Shaping a small helical binder for a CENP-V/GFA domain protein

How do you hold on to a surface where greasy and charged groups lie side by side? That is the problem posed by our target, a CENP-V/GFA domain-containing protein from Gammaproteobacteria. The site is assembled from helices, strands and loops, with valines, leucines and prolines set among arginines, serines and acids. Covering the nonpolar groups is generally favorable, but any polar group that loses its water along the way needs a new partner.

Here is the target: MDSYDGNCGCGKVTFSLSLPKLLHQYSPRKCDCDFCVARDIAYLSDPEGLLDIECSEPLDVQRQGSDQAEFVSCPHCKSVIAATFQAREKRVGAVNAALLQARSALGESMVVSPKVLTPAQKVARWQTLWLTVKMPGGARR

And here is the starting minibinder, 64 residues long: GPSEPEAQEIVRRLLEILREAKEAGMDEIAFEIFFVTLIFMIDEIEDEEVRRELRRELRDIYFN

Predicted structure:
């Protein structure tokens, strides 16, 4: 396991990403949904990985439209840190790869098209592909 | 429906087909649908050790 640090645009939110492979072995995934396209977000995950998010204030957590995913953002600069989903026993998610300090080491991004999936199919996909997320309690809704 | 050994063999063959299709440049939408279908089929495998092995193989196809 190797660890990689990142932060939001203003530095208020920091995070540590643990991955079983070296960063250059990962290709971030650009989601084709309108929310993520508008923000040019490419996500990174590994089901054996861990994202540990730290912030001295409650994080912003929002759903987008009728989507089941919760977007975790900085309460000050509004940078999107991760897309997450609260499963029965743990929270899973994918991190915004642009916020990694070592992002230049990443492989080339690829486009994926999960928006064609049903809600149940999306959940199954997230629980298969996403990493474990730890974040402070008391999120700002 | 198929016996447990038949179900395992069907899933193994589909995983090989998915791997080959991805290598050949399968349409991204078709790939996502096929991938999720295999998630559900693997979830129905009764043998826990085999189920864990098949999940690992499916994930490897997605990331590699």
């Amino acid at each position: 396991m190797d660890s990689y640090d990142g932060n939001c645009g203003c530095g208020k939110v920091t995070f540590s990403l643990s991955l079983p492979k070296l960063l250059h072995q990962y290709s971030p995934r650009k989601c084709d949904c309108d929310f993520c396209v508008a923000r040019d977000i490419a996500y990174l995950s590994d089901p054996e990985g861990l994202l540990d998010i730290e912030c001295s204030e409650p994080l912003d957590v929002q759903r987008q439209g009728s989507d089941q995913a919760e977007f975790v953002s900085c309460p000050h600069c509004k940078s999107v840190i991760a897309a997450t989903f609260q499963a029965r026993e743990k929270r899973v998610g994918a991190v915004n790869a642009a916020l990694l300090q070592a992002r230049s080491a990443l492989g080339e991004s690829m486009v994926v098209s999960p928006k064609v999936l049903t809600p149940a199919q999306k959940v199954a996909r997230w629980q298969t592909l996403w990493l474990t997320v730890k974040m402070p309690g008391g999120a700002r809704r | 429906g198929p016996s447990e050994p038949e179900a395992q063999e069907i899933v193994r063959r589909l995983l090989e087909i998915l791997r080959e299709a991805k290598e050949a440049g399968m349409d991204e939408i078709a790939f996502e649908i096929f991938f999720v279908t295999l998630i559900f089929m693997i979830d129905e495998i009764e043998d826990e050790e085999v189920r864990r092995e098949l999940r690992r193989e499916l994930r490897d196809i997605y990331f590699n």

Every structure and every change in binding that we discuss is a computational prediction, and none is an experimental observation. The binder begins by presenting its second and third helices. From the second, I29, F35, V36, I39 and F40 supply nonpolar contacts, while E32 forms a salt bridge with target R125. The third contributes R59, Y62 and F63. Each trial makes one or more swaps in the running best, which for now is this starting binder.

Trial 1. What R59→N produces, where the target is concerned, is weaker predicted binding. The arginine, on the binder's third helix, lies along target P47 and T128. Asparagine trades that packing for a hydrogen bond to the T128 backbone, and binder F35 also loses touch with T128. A new hydrogen bond apparently does not repay the loss of a long side chain, so we keep arginine.

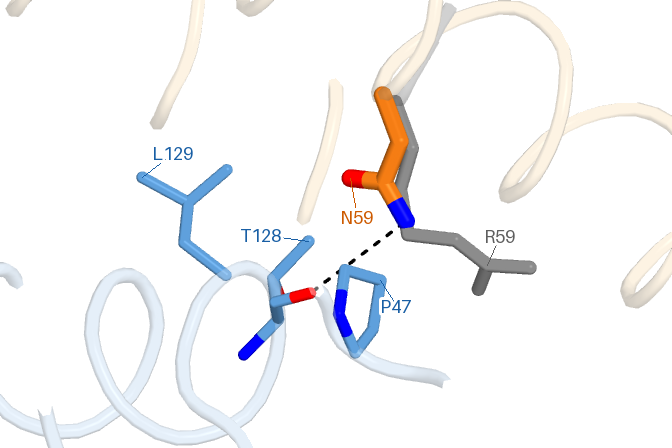
R59→N, with the old side chain in gray, the new one in orange, and target P47, T128 and L129 in blue. Only one of the repeated predictions is pictured each time, with dashes for its possible hydrogen bonds; the description keeps to bonds found in a majority of the models.

Trial 2. Under I39→Y, the interface is predicted to become much weaker. Isoleucine reaches from the second helix to A124 and T128, a turn apart on a target helix. Tyrosine keeps only A124, and although binder E32 gains packing against target R125, the swap is dropped. The likely trouble is fitting a long, flat ring where two helices meet.

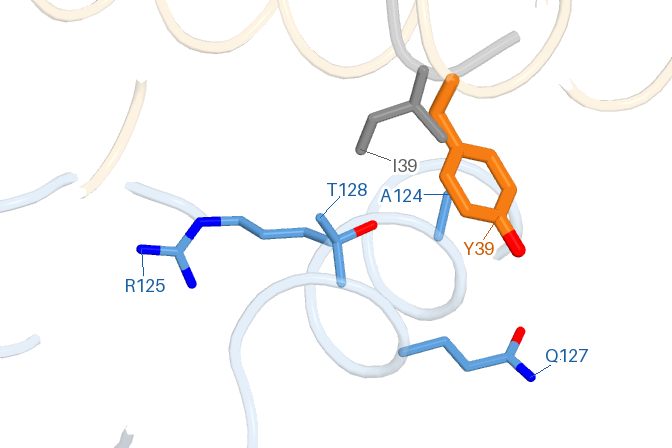
I39→Y beside target A124, R125, Q127 and T128.

Trial 3. The complex with the binder bearing F35→V/F63→E is expected to be far looser than with the running best. Originally, F35 on the second helix covers target T128 and L129, and F63 on the third covers P47 and L129. The variant cannot be placed reliably on the target, so we have no new contacts to read. Shrinking one side chain and charging the other plausibly spoils a nonpolar patch, but we cannot divide the blame. Neither swap stays.

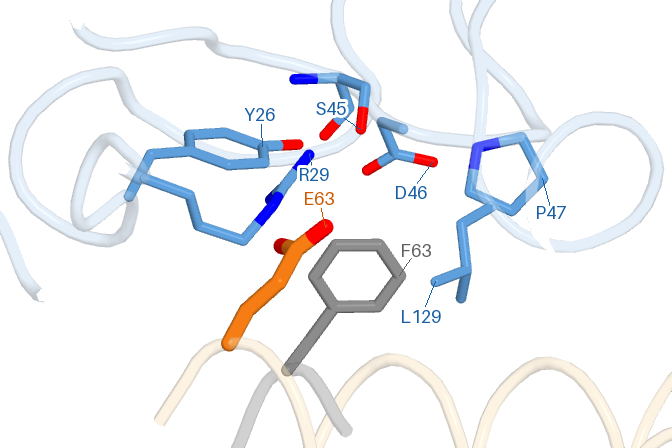
F63→E among target residues including R29, P47 and L129.

Trial 4. Introduced into the running best, E28→P produces a predicted gain in binding. Near the start of the second helix, the glutamate only grazes target V111 and S113, and proline only grazes S113. But look elsewhere: binder E32 now nestles against target S113 and P114, and binder Y62 reaches V112, though binder F35 lets go of T128. Proline restricts the backbone and often suits a helix's first turn, so it may help by positioning other residues. We carry it forward.

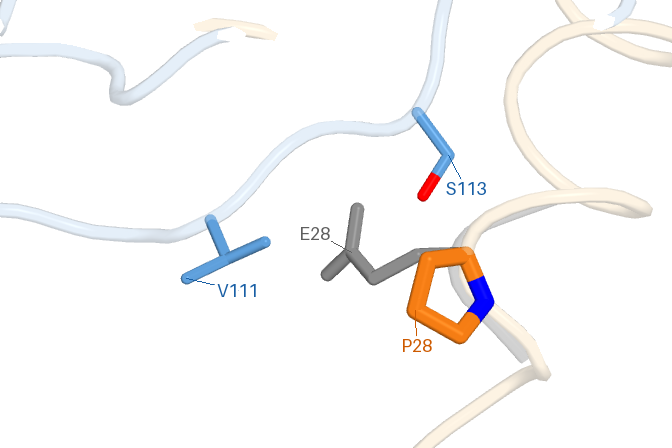
E28→P next to target V111 and S113.

Trial 5. With I29→F/E32→Q in place, the binder falls far short of the running best in predicted binding. Phenylalanine meets target V116, as isoleucine does. Glutamine keeps target L117 and hydrogen-bonds to the S113 backbone, but gives up the packing against S113 and P114 and the salt bridge to R125. Smaller rearrangements follow at binder F35, Y62 and F63. The missing charge is a natural suspect, although the swaps arrive together, and we discard both.

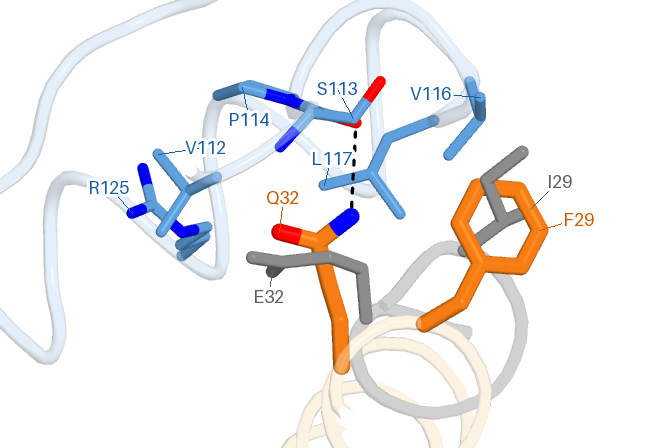
I29→F/E32→Q with target residues including S113, V116, L117 and R125.

Trial 6. Put I39→F on the binder, and computed affinity drops sharply relative to the running best. Like tyrosine, phenylalanine holds target A124 and loses T128. The contacts that came with P28 disappear too, while binder F35 and F63 pick up target T128 and S45, respectively. Since this ring has no hydroxyl, the shared problem seems to be shape. Isoleucine stays.

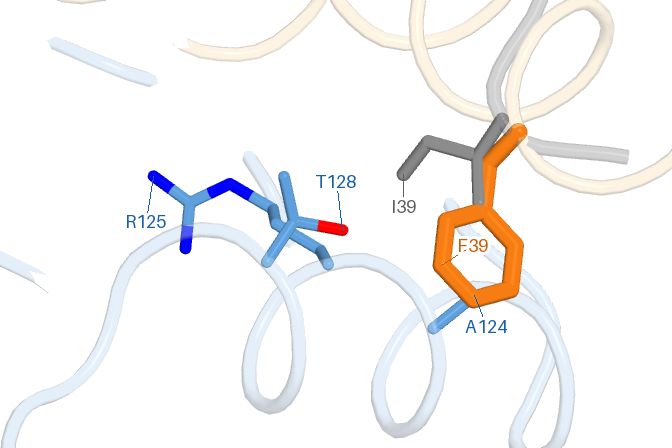
I39→F facing target A124, R125 and T128.

Trial 7. What D43→N produces is essentially unaltered binding in the model. This position lies farther along the second helix, and neither the acid nor the amide makes a lasting contact with the target. Removing a charge that has no partner across the interface seems to matter little, and we stay with D43.

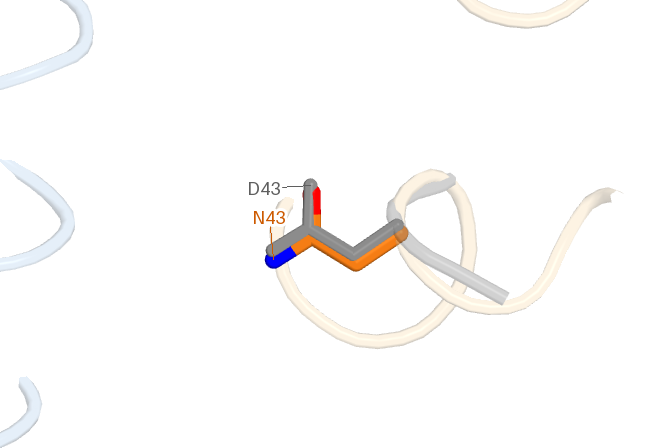
D43→N, with no target residue near enough to be drawn.

Trial 8. Under R59→Y, the modelled interface becomes much weaker. Tyrosine still leans on target P47, but contacts L129 in place of T128. Both replacements tried here lose the packing against T128, and both remove a positive charge. Arginine's flexible reach, its charge, or both may be what counts, so it remains.

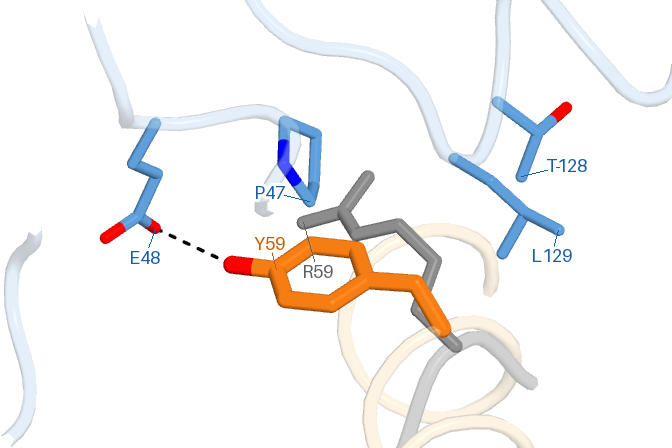
R59→Y near target P47, E48, T128 and L129.

Trial 9. The complex formed with I39→D is predicted to be looser than with the running best. Aspartate touches target T128 and hydrogen-bonds to it, but abandons A124. Partly burying a carboxylate costs favorable interactions with water, and that bond probably cannot cover the bill. The setback is milder than with the rings, but we still keep isoleucine.

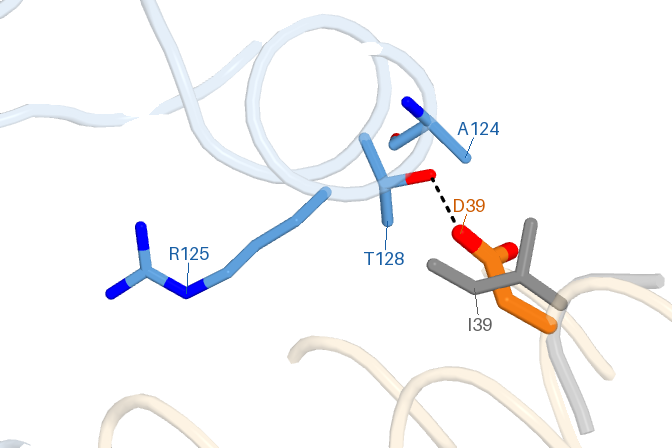
I39→D alongside target A124, R125 and T128.

Trial 10. Introduced into the running best, P28→T produces no appreciable change in predicted binding. Threonine turns proline's glancing contact with target S113 into a hydrogen bond. Perhaps that offsets the loss of proline's rigidity, giving us two routes to a similar result. Proline keeps its place.

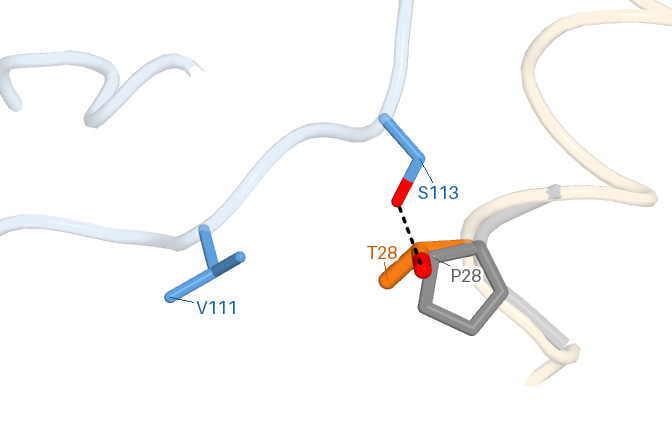
P28→T with target V111 and S113.

Trial 11. With F35→L/F63→L in place, the binder outperforms the running best in predicted binding. Position 35 moves from target L129 to R125. Position 63 keeps L129, exchanges P47 for R29, and makes a backbone-to-backbone hydrogen bond with target S27. Farther away, binder P28 meets target V111, binder F31 meets M110, and binder E32 bonds to the S113 backbone. Unlike the earlier valine and glutamate, two leucines preserve substantial nonpolar surface, and being smaller than the rings, they may let the binder settle closer. The credit belongs to the pair, and both go forward.

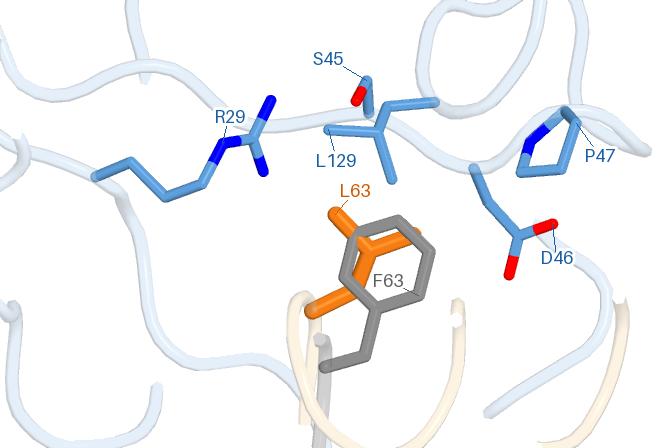
F63→L amid target R29, S45, D46, P47 and L129.

Trial 12. Put F40→Y on the binder, and computed affinity roughly matches the running best. On the second helix, phenylalanine rests against target Q121 and A124, whereas tyrosine retains just Q121. The added hydroxyl finds no hydrogen-bond partner on the target and brings no evident benefit, so F40 stays.

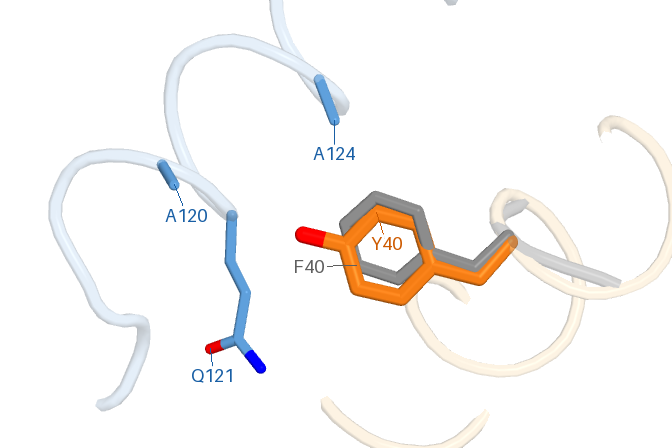
F40→Y beside target A120, Q121 and A124.

Trial 13. What E32→Q/D60→Y produces is far weaker predicted binding. Glutamate's whole network with target S113, P114, L117 and R125 shrinks to a hydrogen bond with R125. On the third helix, D60 has a salt bridge to target K21, while tyrosine finds no stable partner. Binder P28, F31 and L35 also lose their packing, though Y62 gains a hydrogen bond to target R29. Removing both salt bridges is a plausible cause, but we cannot weigh them separately. We keep both acids.

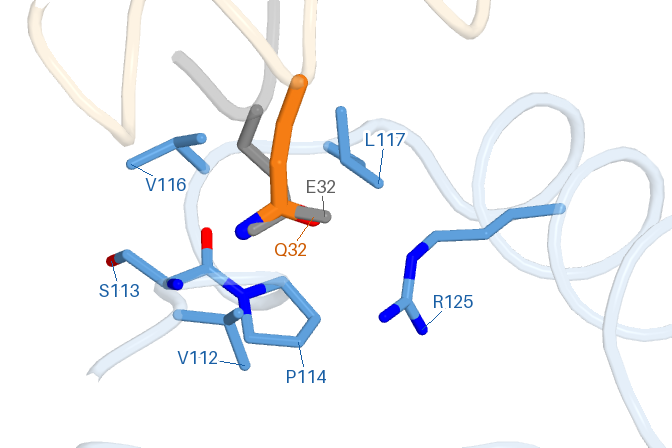
E32→Q with target residues including S113, P114, L117 and R125.

Trial 14. Under I33→R, the interface is expected to become weaker. Either side chain, projecting from the second helix, merely brushes target V116, so the local contacts explain little. The losses lie elsewhere: binder E32 loses its hydrogen bond to target S113, and binder N64 loses those to K21 and the Q25 backbone. That might reflect a shift in how the whole binder sits. We leave this swap behind.

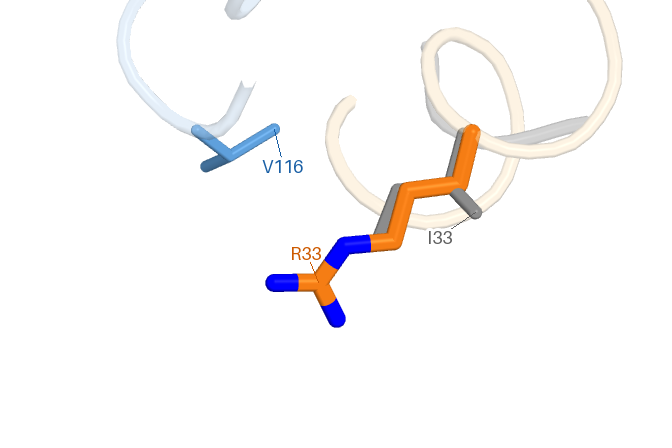
I33→R next to target V116.

Trial 15. The complex with the binder bearing I29→G is predicted to be tighter than with the running best. Isoleucine presses against target V116, while glycine only skims V116 and S113. Binder I33, one helical turn along, now takes over the V116 contact, and binder E32 loses its packing against target R125 but keeps the salt bridge. Glycine usually costs a helix some stability, yet here removing a side chain may make room for a better fit. G29 joins the running best.

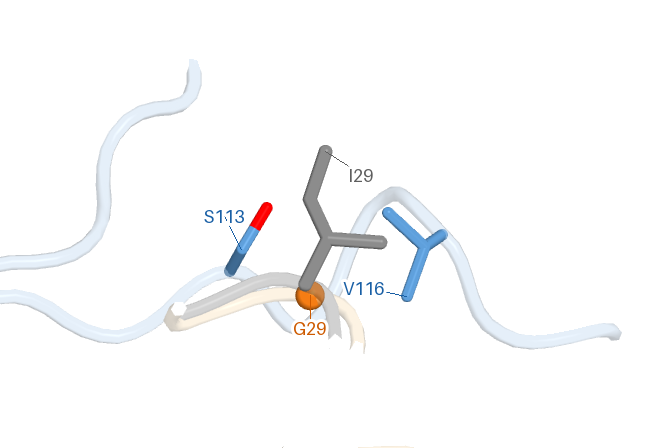
I29→G near target S113 and V116.

Trial 16. Introduced into this new running best, F40→Y again produces no real change in predicted binding. This time tyrosine retains both target Q121 and A124, while binder N64 loses its hydrogen bond to target K21. In both backgrounds, then, either ring seems to serve, and we continue with phenylalanine.

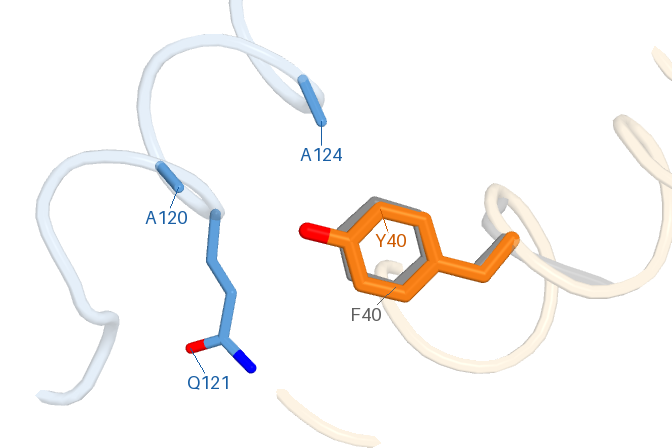
F40→Y facing target A120, Q121 and A124.

Trial 17. With G1→S in place, the binder about matches the running best in modelled binding. This is the loop at the binder's amino terminus, where neither residue engages the target in a sustained way. A small polar addition there presumably has nothing to act on, and it is not retained.

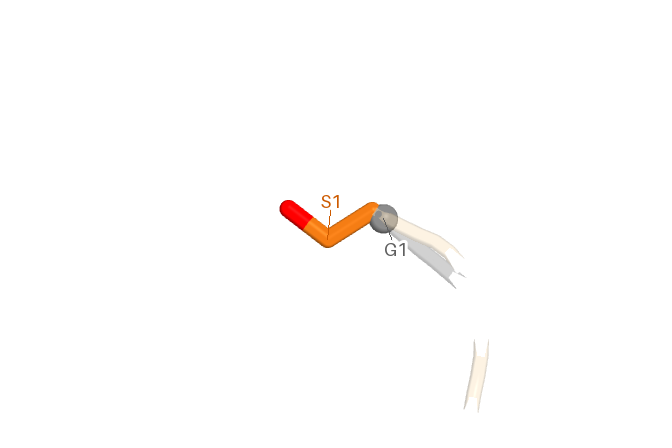
G1→S, with no target residue close enough to appear.

Trial 18. Put I39→L on the binder, and computed affinity falls steeply relative to the running best. Leucine has the same atoms as isoleucine and touches the same target residues, A124 and T128, so those contacts do not explain the result. Elsewhere, binder L35 leaves target R125 and binder N64 loses its hydrogen bonds to K21 and Q25, although binder Y62 gains V112. Moving the branch one carbon outward may be enough to alter how the helices sit together. Isoleucine remains.

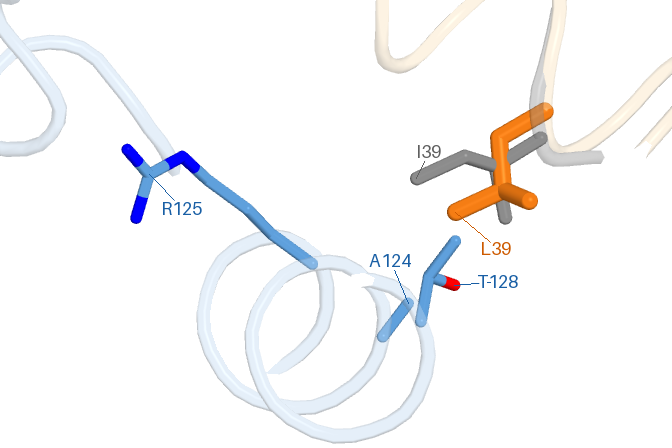
I39→L against target A124, R125 and T128.

The overall best is therefore the design from trial 15, carrying E28→P/I29→G/F35→L/F63→L. It is predicted to bind far better than the starting binder, and its interface is modelled with confidence.

Here is its sequence: GPSEPEAQEIVRRLLEILREAKEAGMDPGAFEIFLVTLIFMIDEIEDEEVRRELRRELRDIYLN

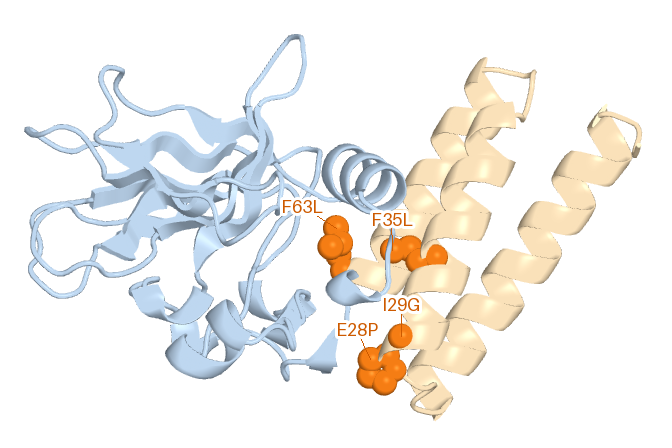
The whole final complex, with the target in pale blue, the binder in pale orange, and the side chains that differ from the start as orange spheres.

So what does this target want from a binder? Along the second helix, the predictions favor a closely fitted nonpolar face. Position 39 prefers isoleucine against target A124 and T128 over every alternative tried, even leucine. Position 40 accepts either phenylalanine or tyrosine beside target Q121, and binder V36, never varied, covers L117 and Q121. Near the start of that helix, the favored arrangement is proline or threonine at 28, glycine at 29, and isoleucine at 33 to meet target V116. At 35 and 63, leucines do better than phenylalanines when introduced together.

Around that face, the predictions favor keeping the charged partners: binder E32 with target R125, binder D60 with target K21, and binder R59, which in the final complex lies along target P47 and T128 and forms a salt bridge with E48. The case for the two acids rests on paired swaps, so hold it more loosely. The things to avoid are rings, an acid or altered branching at 39, arginine at 33, valine at 35 combined with glutamate at 63, and giving up well-fitted packing or a salt bridge merely to gain a hydrogen bond.